# Substitutions in a Nanobody Against an ACB Domain-Containing Protein

The target was an ACB domain-containing protein from Protostomia.

Target sequence: MSTLDEQFLEYSEKVKHLKCRPGDDDLLELYGLFKQANEGDISEPAPFFIEFKAKAKWNAWNGRKGMSKEDAKKQYIEAATKCIEKYGMA

Starting nanobody, numbered sequentially along the chain: ELQLVESGGGLVQAGGSLTVSCAASGFSIILMDLHWSRQAPGKERELVATIPYNDGIYYADTVKGRFTISRDNAKNTLYLQMNSLKPEDTAMYYCARRDFFEDSKLYWGQGTQVTVSG

Predicted structure:
């Protein structure tokens, strides 16, 4: 397991222990990067309009299409670092 | 290990009240959608209530107005307040969680028995 992989796992765990709930934009940024880092490009079709949260999640992941897993991990760690600074650890 | 542990079940008379709790350990519930479901003997498990990480609390029609779902993120605990209980509410009550990030699976507790007599 690489140093980048270890950092990605570390920050993925830290995000679960923030002192308070992050705002929706911060959560969706982390979500899209998380899914791209672990699963690569989205292959699921866009959900129907009746699920705002499902559509927002789909958009956040689909917006990262073409990003390598390595780059997604790096950007996830950067975004998670900002969230930890902004919200604090519990 | 990651655990959801229900408690507070028991025997109660029809018309009575009972609160069941679900304590999470090994993870924080702050980013999770949390659910109560129930399963009566010989029946399929049915959704009772959902409290998302953000908004949009849901109740099944059969419990609406009688049951209240709530969460205490600081205590890492989910609650179900059950009022005006009926014999048909008799079931094993399970809590469940869905992670914000790993959102394709539900994870369940072991359940707590609620028995309504009368």
């Amino acid at each position: 397991m690489s140093t980048l992989d270890e950092q990605f796992l570390e920050y993925s765990e830290k995000v679960k222990h923030l002192k308070c709930r992050p705002g929706d934009d911060d959560l969706l940024e982390l979500y899209g990067l998380f899914k791209q880092a672990n699963e690569g490009d989205i292959s699921e079709p866009a959900p129907f309009f009746i699920e705002f949260k499902a559509k927002a999640k789909w958009n956040a992941w689909n917006g990262r299409k073409g990003m390598s897993k390595e780059d997604a991990k790096k950007q996830y760690i950067e975004a998670a670092t900002k969230c930890i600074e902004k919200y604090g650890m519990a | 290990e990651l655990q959801l542990v229900e408690s507070g079940g028991g025997l109660v008379q029809a018309g009575g009240s009972l609160t069941v709790s679900c304590a999470a350990s090994g993870f924080s519930i702050i980013l999770m959608d949390l659910h109560w479901s129930r399963q009566a003997p010989g029946k399929e498990r049915e959704l009772v209530a959902t409290i998302p990480y953000n908004d949009g609390i849901y109740y099944a029609d059969t419990v609406k107005g009688r049951f209240t779902i709530s969460r205490d993120n600081a205590k890492n605990t989910l609650y179900l307040q059950m009022n005006s209980l009926k014999p048909e509410d008799t079931a094993m009550y399970y809590c469940a969680r869905r992670d914000f990030f790993e959102d394709s699976k539900l994870y369940w507790g072991q359940g707590t028995q609620v028995t309504v007599s009368g």

All structures and binding outcomes described here were predicted by computation, and none was measured in an assay.

## 1. Ser28Gly

With Ser28Gly, the modelled complex seemed about as tightly bound as the starting design, which remained the incumbent. Ser28, in the binder's CDR1, only grazed target Lys16 and His17, and glycine grazed His17 alone. The serine side chain apparently contributed little.

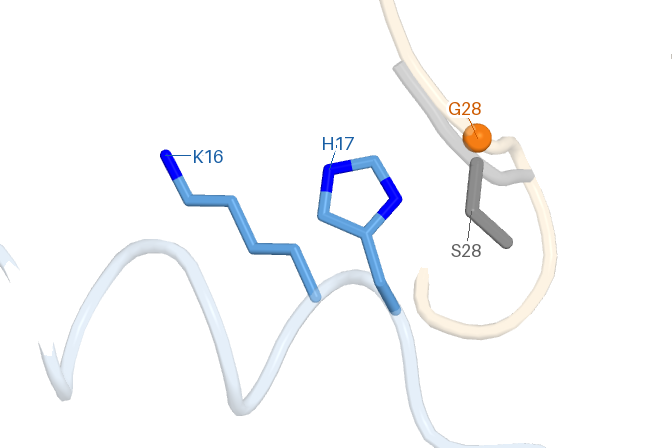
Ser28Gly is shown with the old side chain in gray, the new residue in orange, and target Lys16 and His17 in blue. The close-ups each come from a single predicted structure, whose polar contacts are dashed; only those that persist from model to model count as bonds in the text.

## 2. Asp103Tyr

For Asp103Tyr, the predicted binding verdict was strongly unfavorable. In CDR3, Asp103 had packed against and hydrogen-bonded to target Tyr31 while forming a salt bridge with target Lys57. The variant could not be placed reliably, but a bulky neutral ring was plausibly a poor substitute for a compact acid.

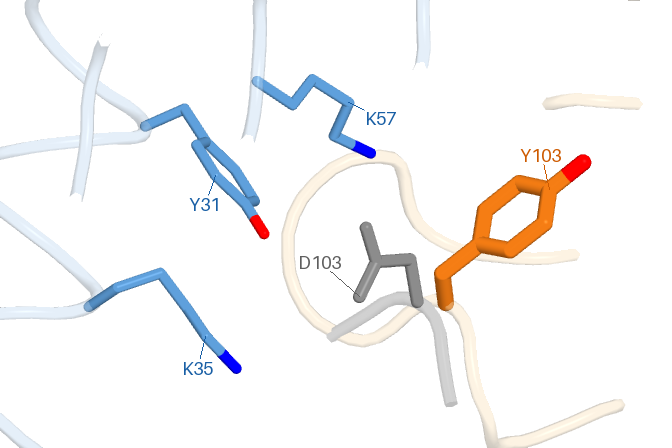
Asp103Tyr is shown with target Tyr31, Lys35 and Lys57.

## 3. Pro52Glu + Ser104Arg

Given Pro52Glu + Ser104Arg, the variant was expected to surpass the incumbent in binding, and both substitutions were kept. Neither original residue had made steady contact. In CDR2, Glu52 brushed target Lys53, while Arg104 in CDR3 formed salt bridges with target Glu39 and Glu44, despite the nearby positive charge of Lys35. These bridges offered a likely explanation, although the two substitutions were not separated.

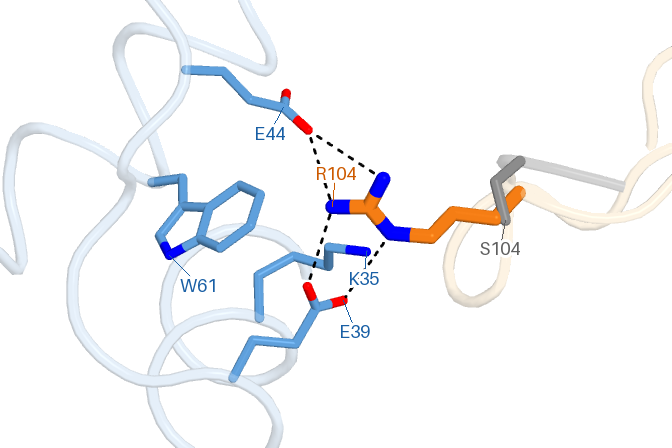
Ser104Arg is shown with target Lys35, Glu39, Glu44 and Trp61.

## 4. Phe100Thr + Phe101Ile

The binder carrying Phe100Thr + Phe101Ile greatly underperformed the incumbent in predicted binding. In CDR3, Phe100 had rested against target Leu27, Tyr31 and Lys57, with a backbone hydrogen bond to Lys57, and Phe101 against target Val15, Leu30, Tyr31 and Phe34. No dependable binding arrangement emerged. Smaller, branched side chains probably could not cover this largely hydrophobic helical surface.

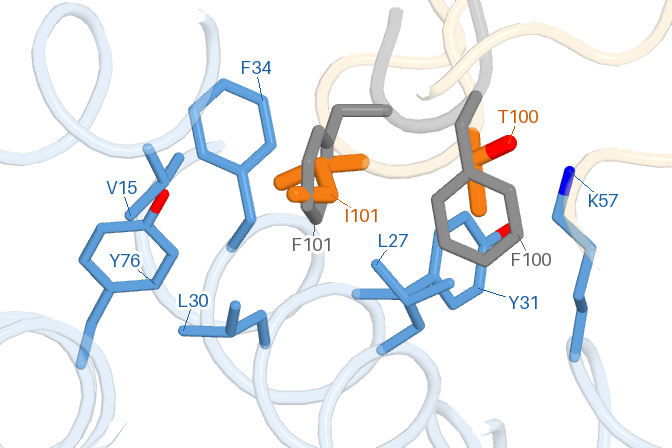
Phe100Thr + Phe101Ile is shown with target Val15, Leu27, Leu30, Tyr31, Phe34 and Lys57.

## 5. Arg104Asn

Arg104Asn was predicted to be unfavorable for binding. The short, neutral asparagine lost the salt bridges to target Glu39 and Glu44 and only skimmed Lys35 and Glu39. This single substitution supported the idea that arginine's reach and charge mattered.

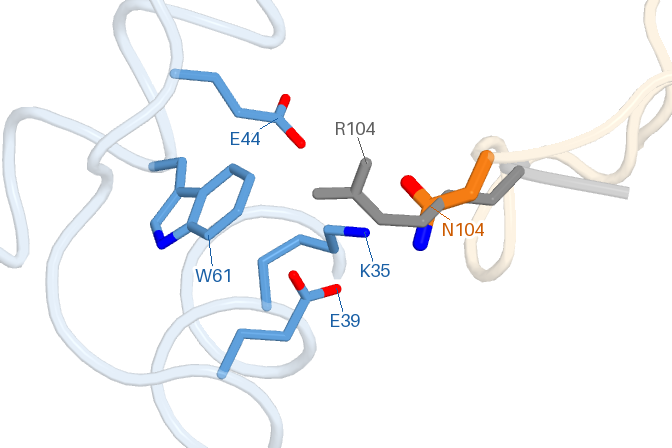
Arg104Asn is shown with target Lys35, Glu39, Glu44 and Trp61.

## 6. Ile30Leu + Met32Gln

Given Ile30Leu + Met32Gln, binding was expected to improve, and this CDR1 pair was carried forward. Binder Leu30 retained isoleucine's packing against target Cys20 and Arg21 and added Leu18 in the same loop, perhaps because its branching fitted better. Position 32 made no steady contact before or after. Elsewhere, binder Asp33 regained a salt bridge with target Lys53, and binder Tyr53 its packing against target Arg21.

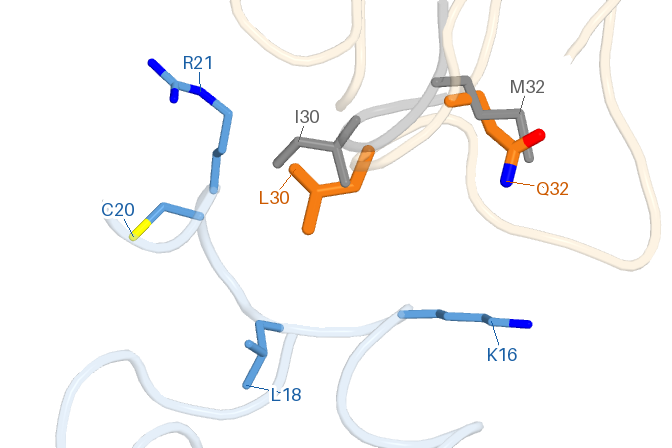
Ile30Leu + Met32Gln is shown with target Lys16, Leu18, Cys20 and Arg21.

## 7. Phe101Gln + Asp103Leu

With Phe101Gln + Asp103Leu, the modelled complex seemed far more loosely bound, and its geometry was uncertain. A polar amide replaced the ring that had lain against target Val15, Leu30, Tyr31 and Phe34. A hydrocarbon replaced the acid that had bonded to target Tyr31, Lys57 and, by now, Lys35. Either mismatch could have caused the loss.

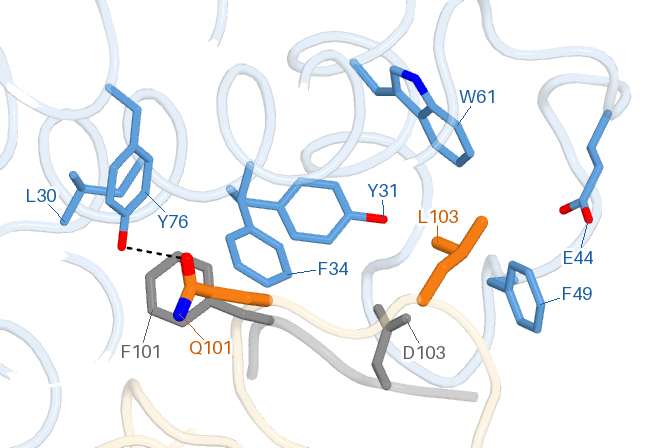
Phe101Gln + Asp103Leu is shown with target residues including Leu30, Tyr31 and Phe34.

## 8. Glu52Pro + Asp103Pro

For Glu52Pro + Asp103Pro, the computed binding verdict was strongly unfavorable. Glu52 had by then formed a salt bridge with target Lys53, which proline merely grazed. Pro103 gave up the bonds to target Tyr31, Lys35 and Lys57, keeping only a glancing contact with Lys57. Binder Asp33 also lost target Lys53, and binder Glu102 lost its packing against target Phe34. Breaking several charge pairs together probably explained the decline.

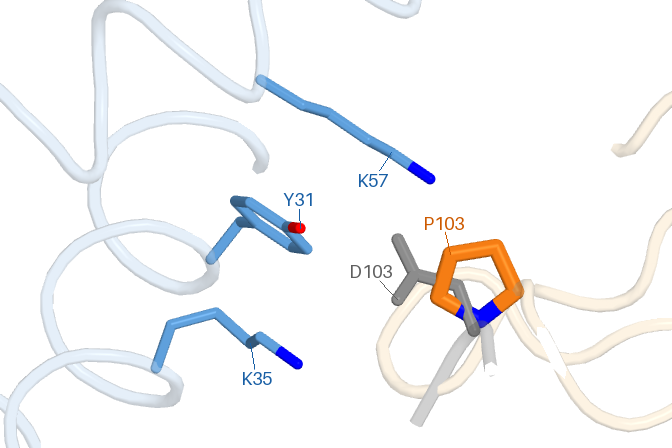
Asp103Pro is shown with target Tyr31, Lys35 and Lys57.

## 9. Ser28Gln

Given Ser28Gln, the variant was expected to roughly equal the incumbent in binding, so serine stayed. In the incumbent, Ser28 hydrogen-bonded to the backbone of target Lys16, whereas glutamine leaned against target His17. One modest contact seemed to have been traded for another.

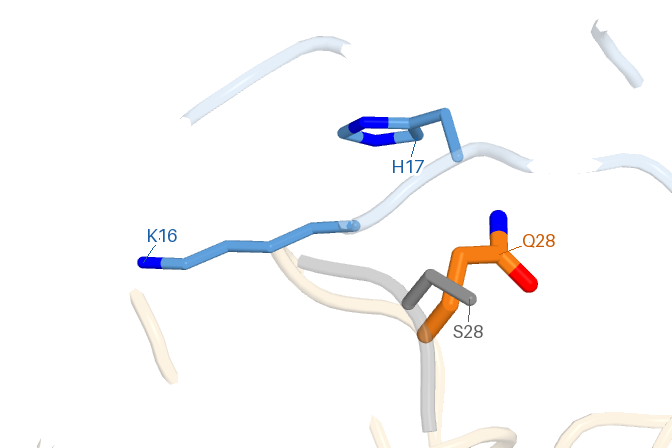
Ser28Gln is shown with target Lys16 and His17.

## 10. Ser28Pro

The binder carrying Ser28Pro outperformed the incumbent in predicted binding and replaced it. Proline exchanged the hydrogen bond to target Lys16 for packing against His17. Glutamine had done the same without benefit, so contacts alone did not explain the gain. Proline's ring may have held CDR1 in a suitable shape.

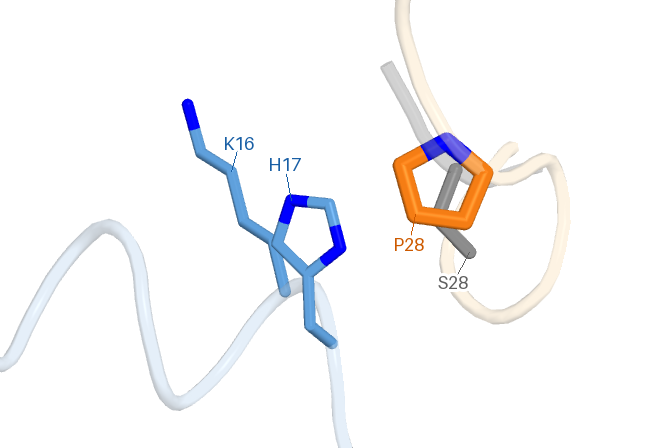
Ser28Pro is shown with target Lys16 and His17.

## 11. Glu52Pro + Asp55Gly

Glu52Pro + Asp55Gly was computed to be unfavorable for binding. These CDR2 acids had formed salt bridges with target Lys53 and Arg21, respectively, and neither replacement made lasting contact. Binder Tyr53 also lost its backbone hydrogen bond to Arg21. This basic patch appeared to favor acidic partners.

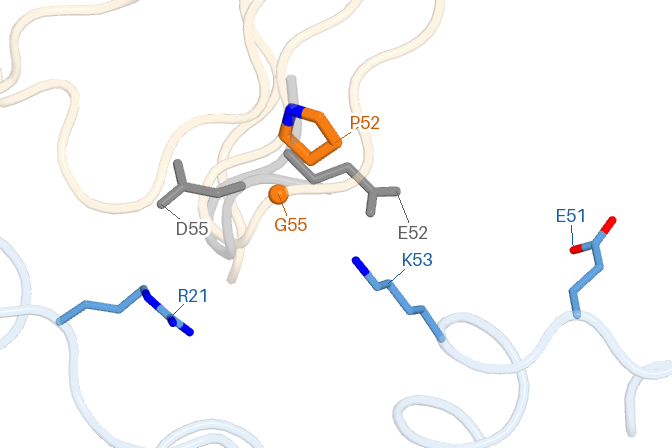
Glu52Pro + Asp55Gly is shown with target Arg21, Glu51 and Lys53.

## 12. Tyr53Glu

Given Tyr53Glu, improved binding was expected, and the substitution was kept. The CDR2 tyrosine had packed against target Arg21 and Leu27, with a backbone hydrogen bond to Arg21. Glutamate instead formed salt bridges with both target Arg21 and Lys53, while binder Glu52 and Asp55 lost theirs. Binder Phe100 gained packing against target Lys53, and Phe101 against target Leu27. One well-placed acid seemingly served better than the previous two.

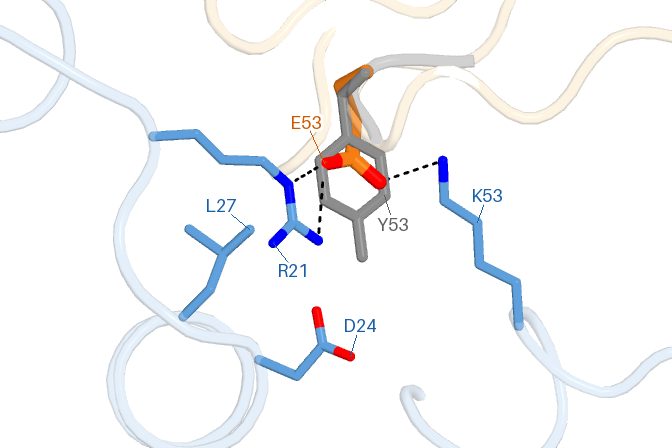
Tyr53Glu is shown with target Arg21, Asp24, Leu27 and Lys53.

## 13. Leu30Ile

With Leu30Ile, the predicted complex seemed more loosely bound. Binder Leu30 had contacted target Cys20 and Arg21, whereas isoleucine kept only Cys20. Because the two residues are isomers, this reversal pointed to side-chain shape and suggested that leucine had contributed to the gain in variant 6.

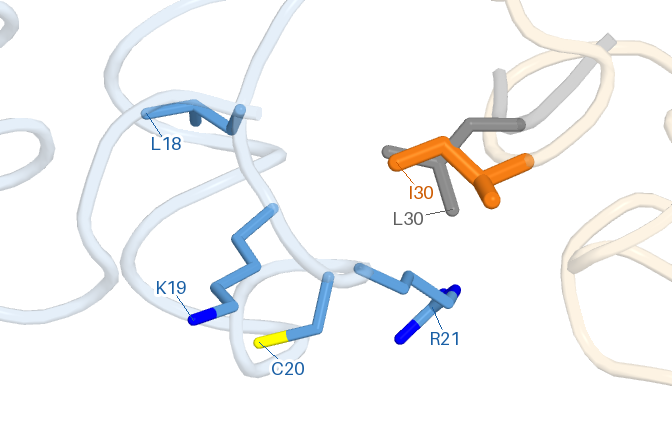
Leu30Ile is shown with target Leu18, Lys19, Cys20 and Arg21.

## 14. Arg104Tyr

For Arg104Tyr, the predicted binding verdict was unfavorable. Tyrosine offered a hydrogen bond to target Glu44 in place of the salt bridges with Glu39 and Glu44. Binder Phe101 also lost its packing against target Leu27, and Glu102 against target Phe34. As with asparagine, a neutral polar group apparently could not replace the positive charge.

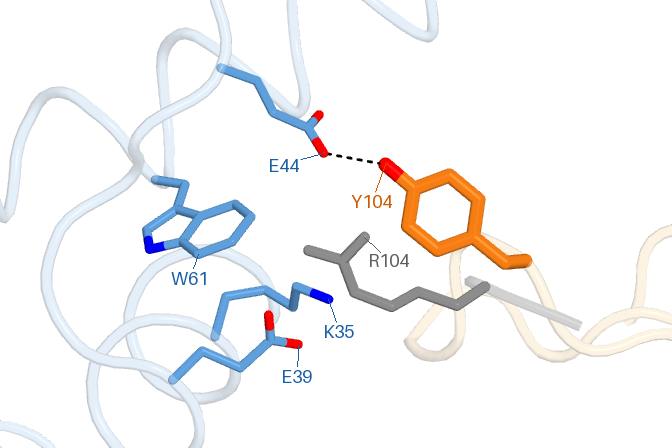
Arg104Tyr is shown with target Lys35, Glu39, Glu44 and Trp61.

## 15. Leu31Phe

Given Leu31Phe, the variant was expected to fall short of the incumbent in binding. Leu31 in CDR1 had sat against target Leu27, and phenylalanine additionally reached target Val15, Lys16 and Pro22. The broader contact did not explain the loss, although the larger ring may have strained the fit.

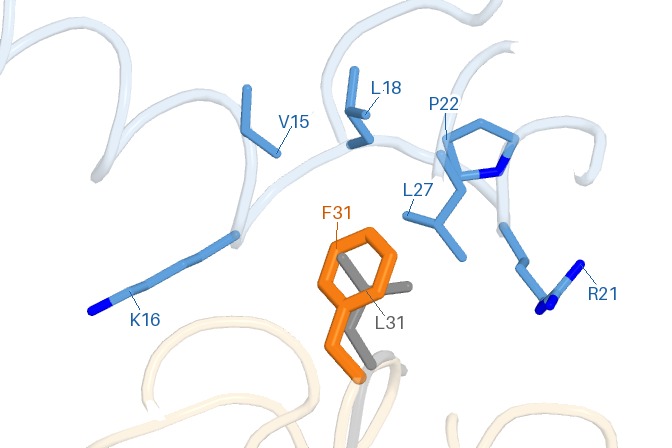
Leu31Phe is shown with target residues including Val15, Lys16, Pro22 and Leu27.

## 16. Leu31Gln + Glu53Arg

The binder carrying Leu31Gln + Glu53Arg greatly underperformed the incumbent in modelled binding. Gln31 left target Leu27 and only brushed Lys16. Arg53 made a backbone hydrogen bond to target Arg21 but lost the salt bridges to Arg21 and Lys53. Binder Pro28, Leu30 and Asp33 lost their contacts with target His17, Cys20 and Lys53, respectively, although binder Tyr58 gained packing against target Phe52. Charge repulsion and lost hydrophobic contact may both have contributed.

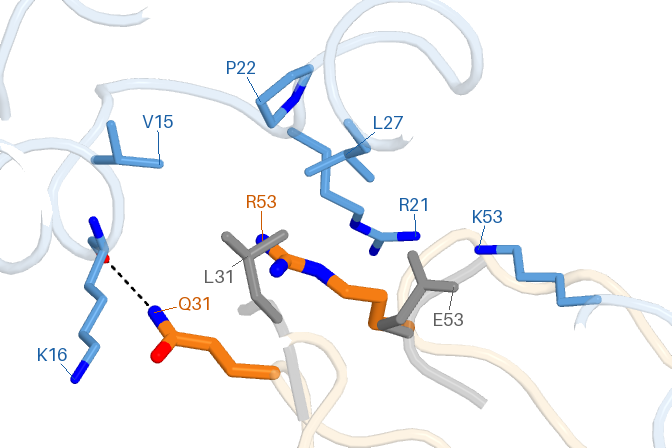
Leu31Gln + Glu53Arg is shown with target residues including Lys16, Arg21, Leu27 and Lys53.

## 17. Pro28Gly + Glu53Tyr

Pro28Gly + Glu53Tyr was predicted to be strongly unfavorable for binding. Glycine lost contact with target His17, and tyrosine packed against target Arg21 and Leu27 instead of forming salt bridges. Binder Glu52 recovered its bridge to target Lys53, but Phe100 and Phe101 lost their packing against target Lys53 and Leu27, respectively. Two individually beneficial substitutions had been removed, and their shares of the loss were unresolved.

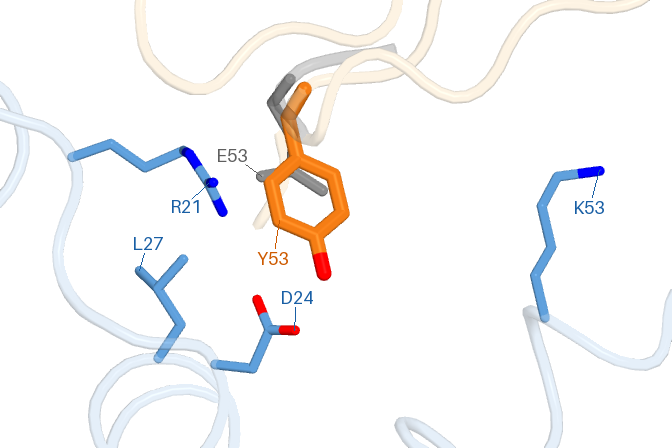
Glu53Tyr is shown with target Arg21, Asp24, Leu27 and Lys53.

## 18. Leu31Lys

Given Leu31Lys, binding was expected to be greatly diminished. Leucine had packed against target Leu27, whereas the lysine variant had no trustworthy placement. A positive charge was probably ill suited to a hydrophobic site near target Arg21.

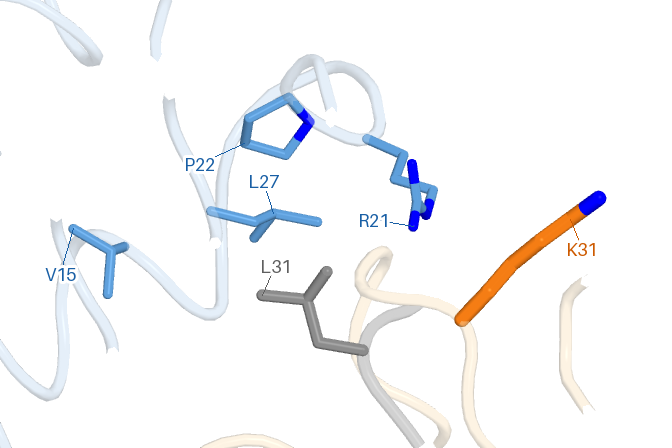
Leu31Lys is shown with target Val15, Arg21, Pro22 and Leu27.

## The Final Design and What the Target Favored

Variant 12 was the best overall and was predicted to bind far better than the starting nanobody. It carried Ser28Pro + Ile30Leu + Met32Gln + Pro52Glu + Tyr53Glu + Ser104Arg.

Final sequence: ELQLVESGGGLVQAGGSLTVSCAASGFPILLQDLHWSRQAPGKERELVATIEENDGIYYADTVKGRFTISRDNAKNTLYLQMNSLKPEDTAMYYCARRDFFEDRKLYWGQGTQVTVSG

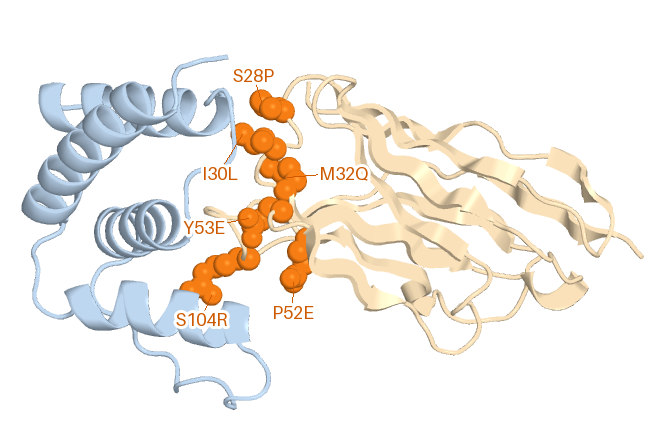
The final complex is shown with the target in pale blue, the binder in pale orange, and side chains that differ from the start as orange spheres.

The predictions favored a hydrophobic center flanked by complementary charges. In CDR3, this meant aromatic rings at 100 and 101 against the target helices around Tyr31, a compact acid at 103 for target Tyr31, Lys35 and Lys57, and arginine at 104 for target Glu39 and Glu44. In CDR2, they favored glutamate at 53, bridging target Arg21 and Lys53. In CDR1, they favored proline at 28 and leucines at 30 and 31, while Asp33, which was never varied, also paired with target Lys53.

The predictions disfavored shrinking both phenylalanines, removing the charge at 53, 103 or 104, returning to isoleucine at 30, and placing a bulky ring or a positive charge at 31.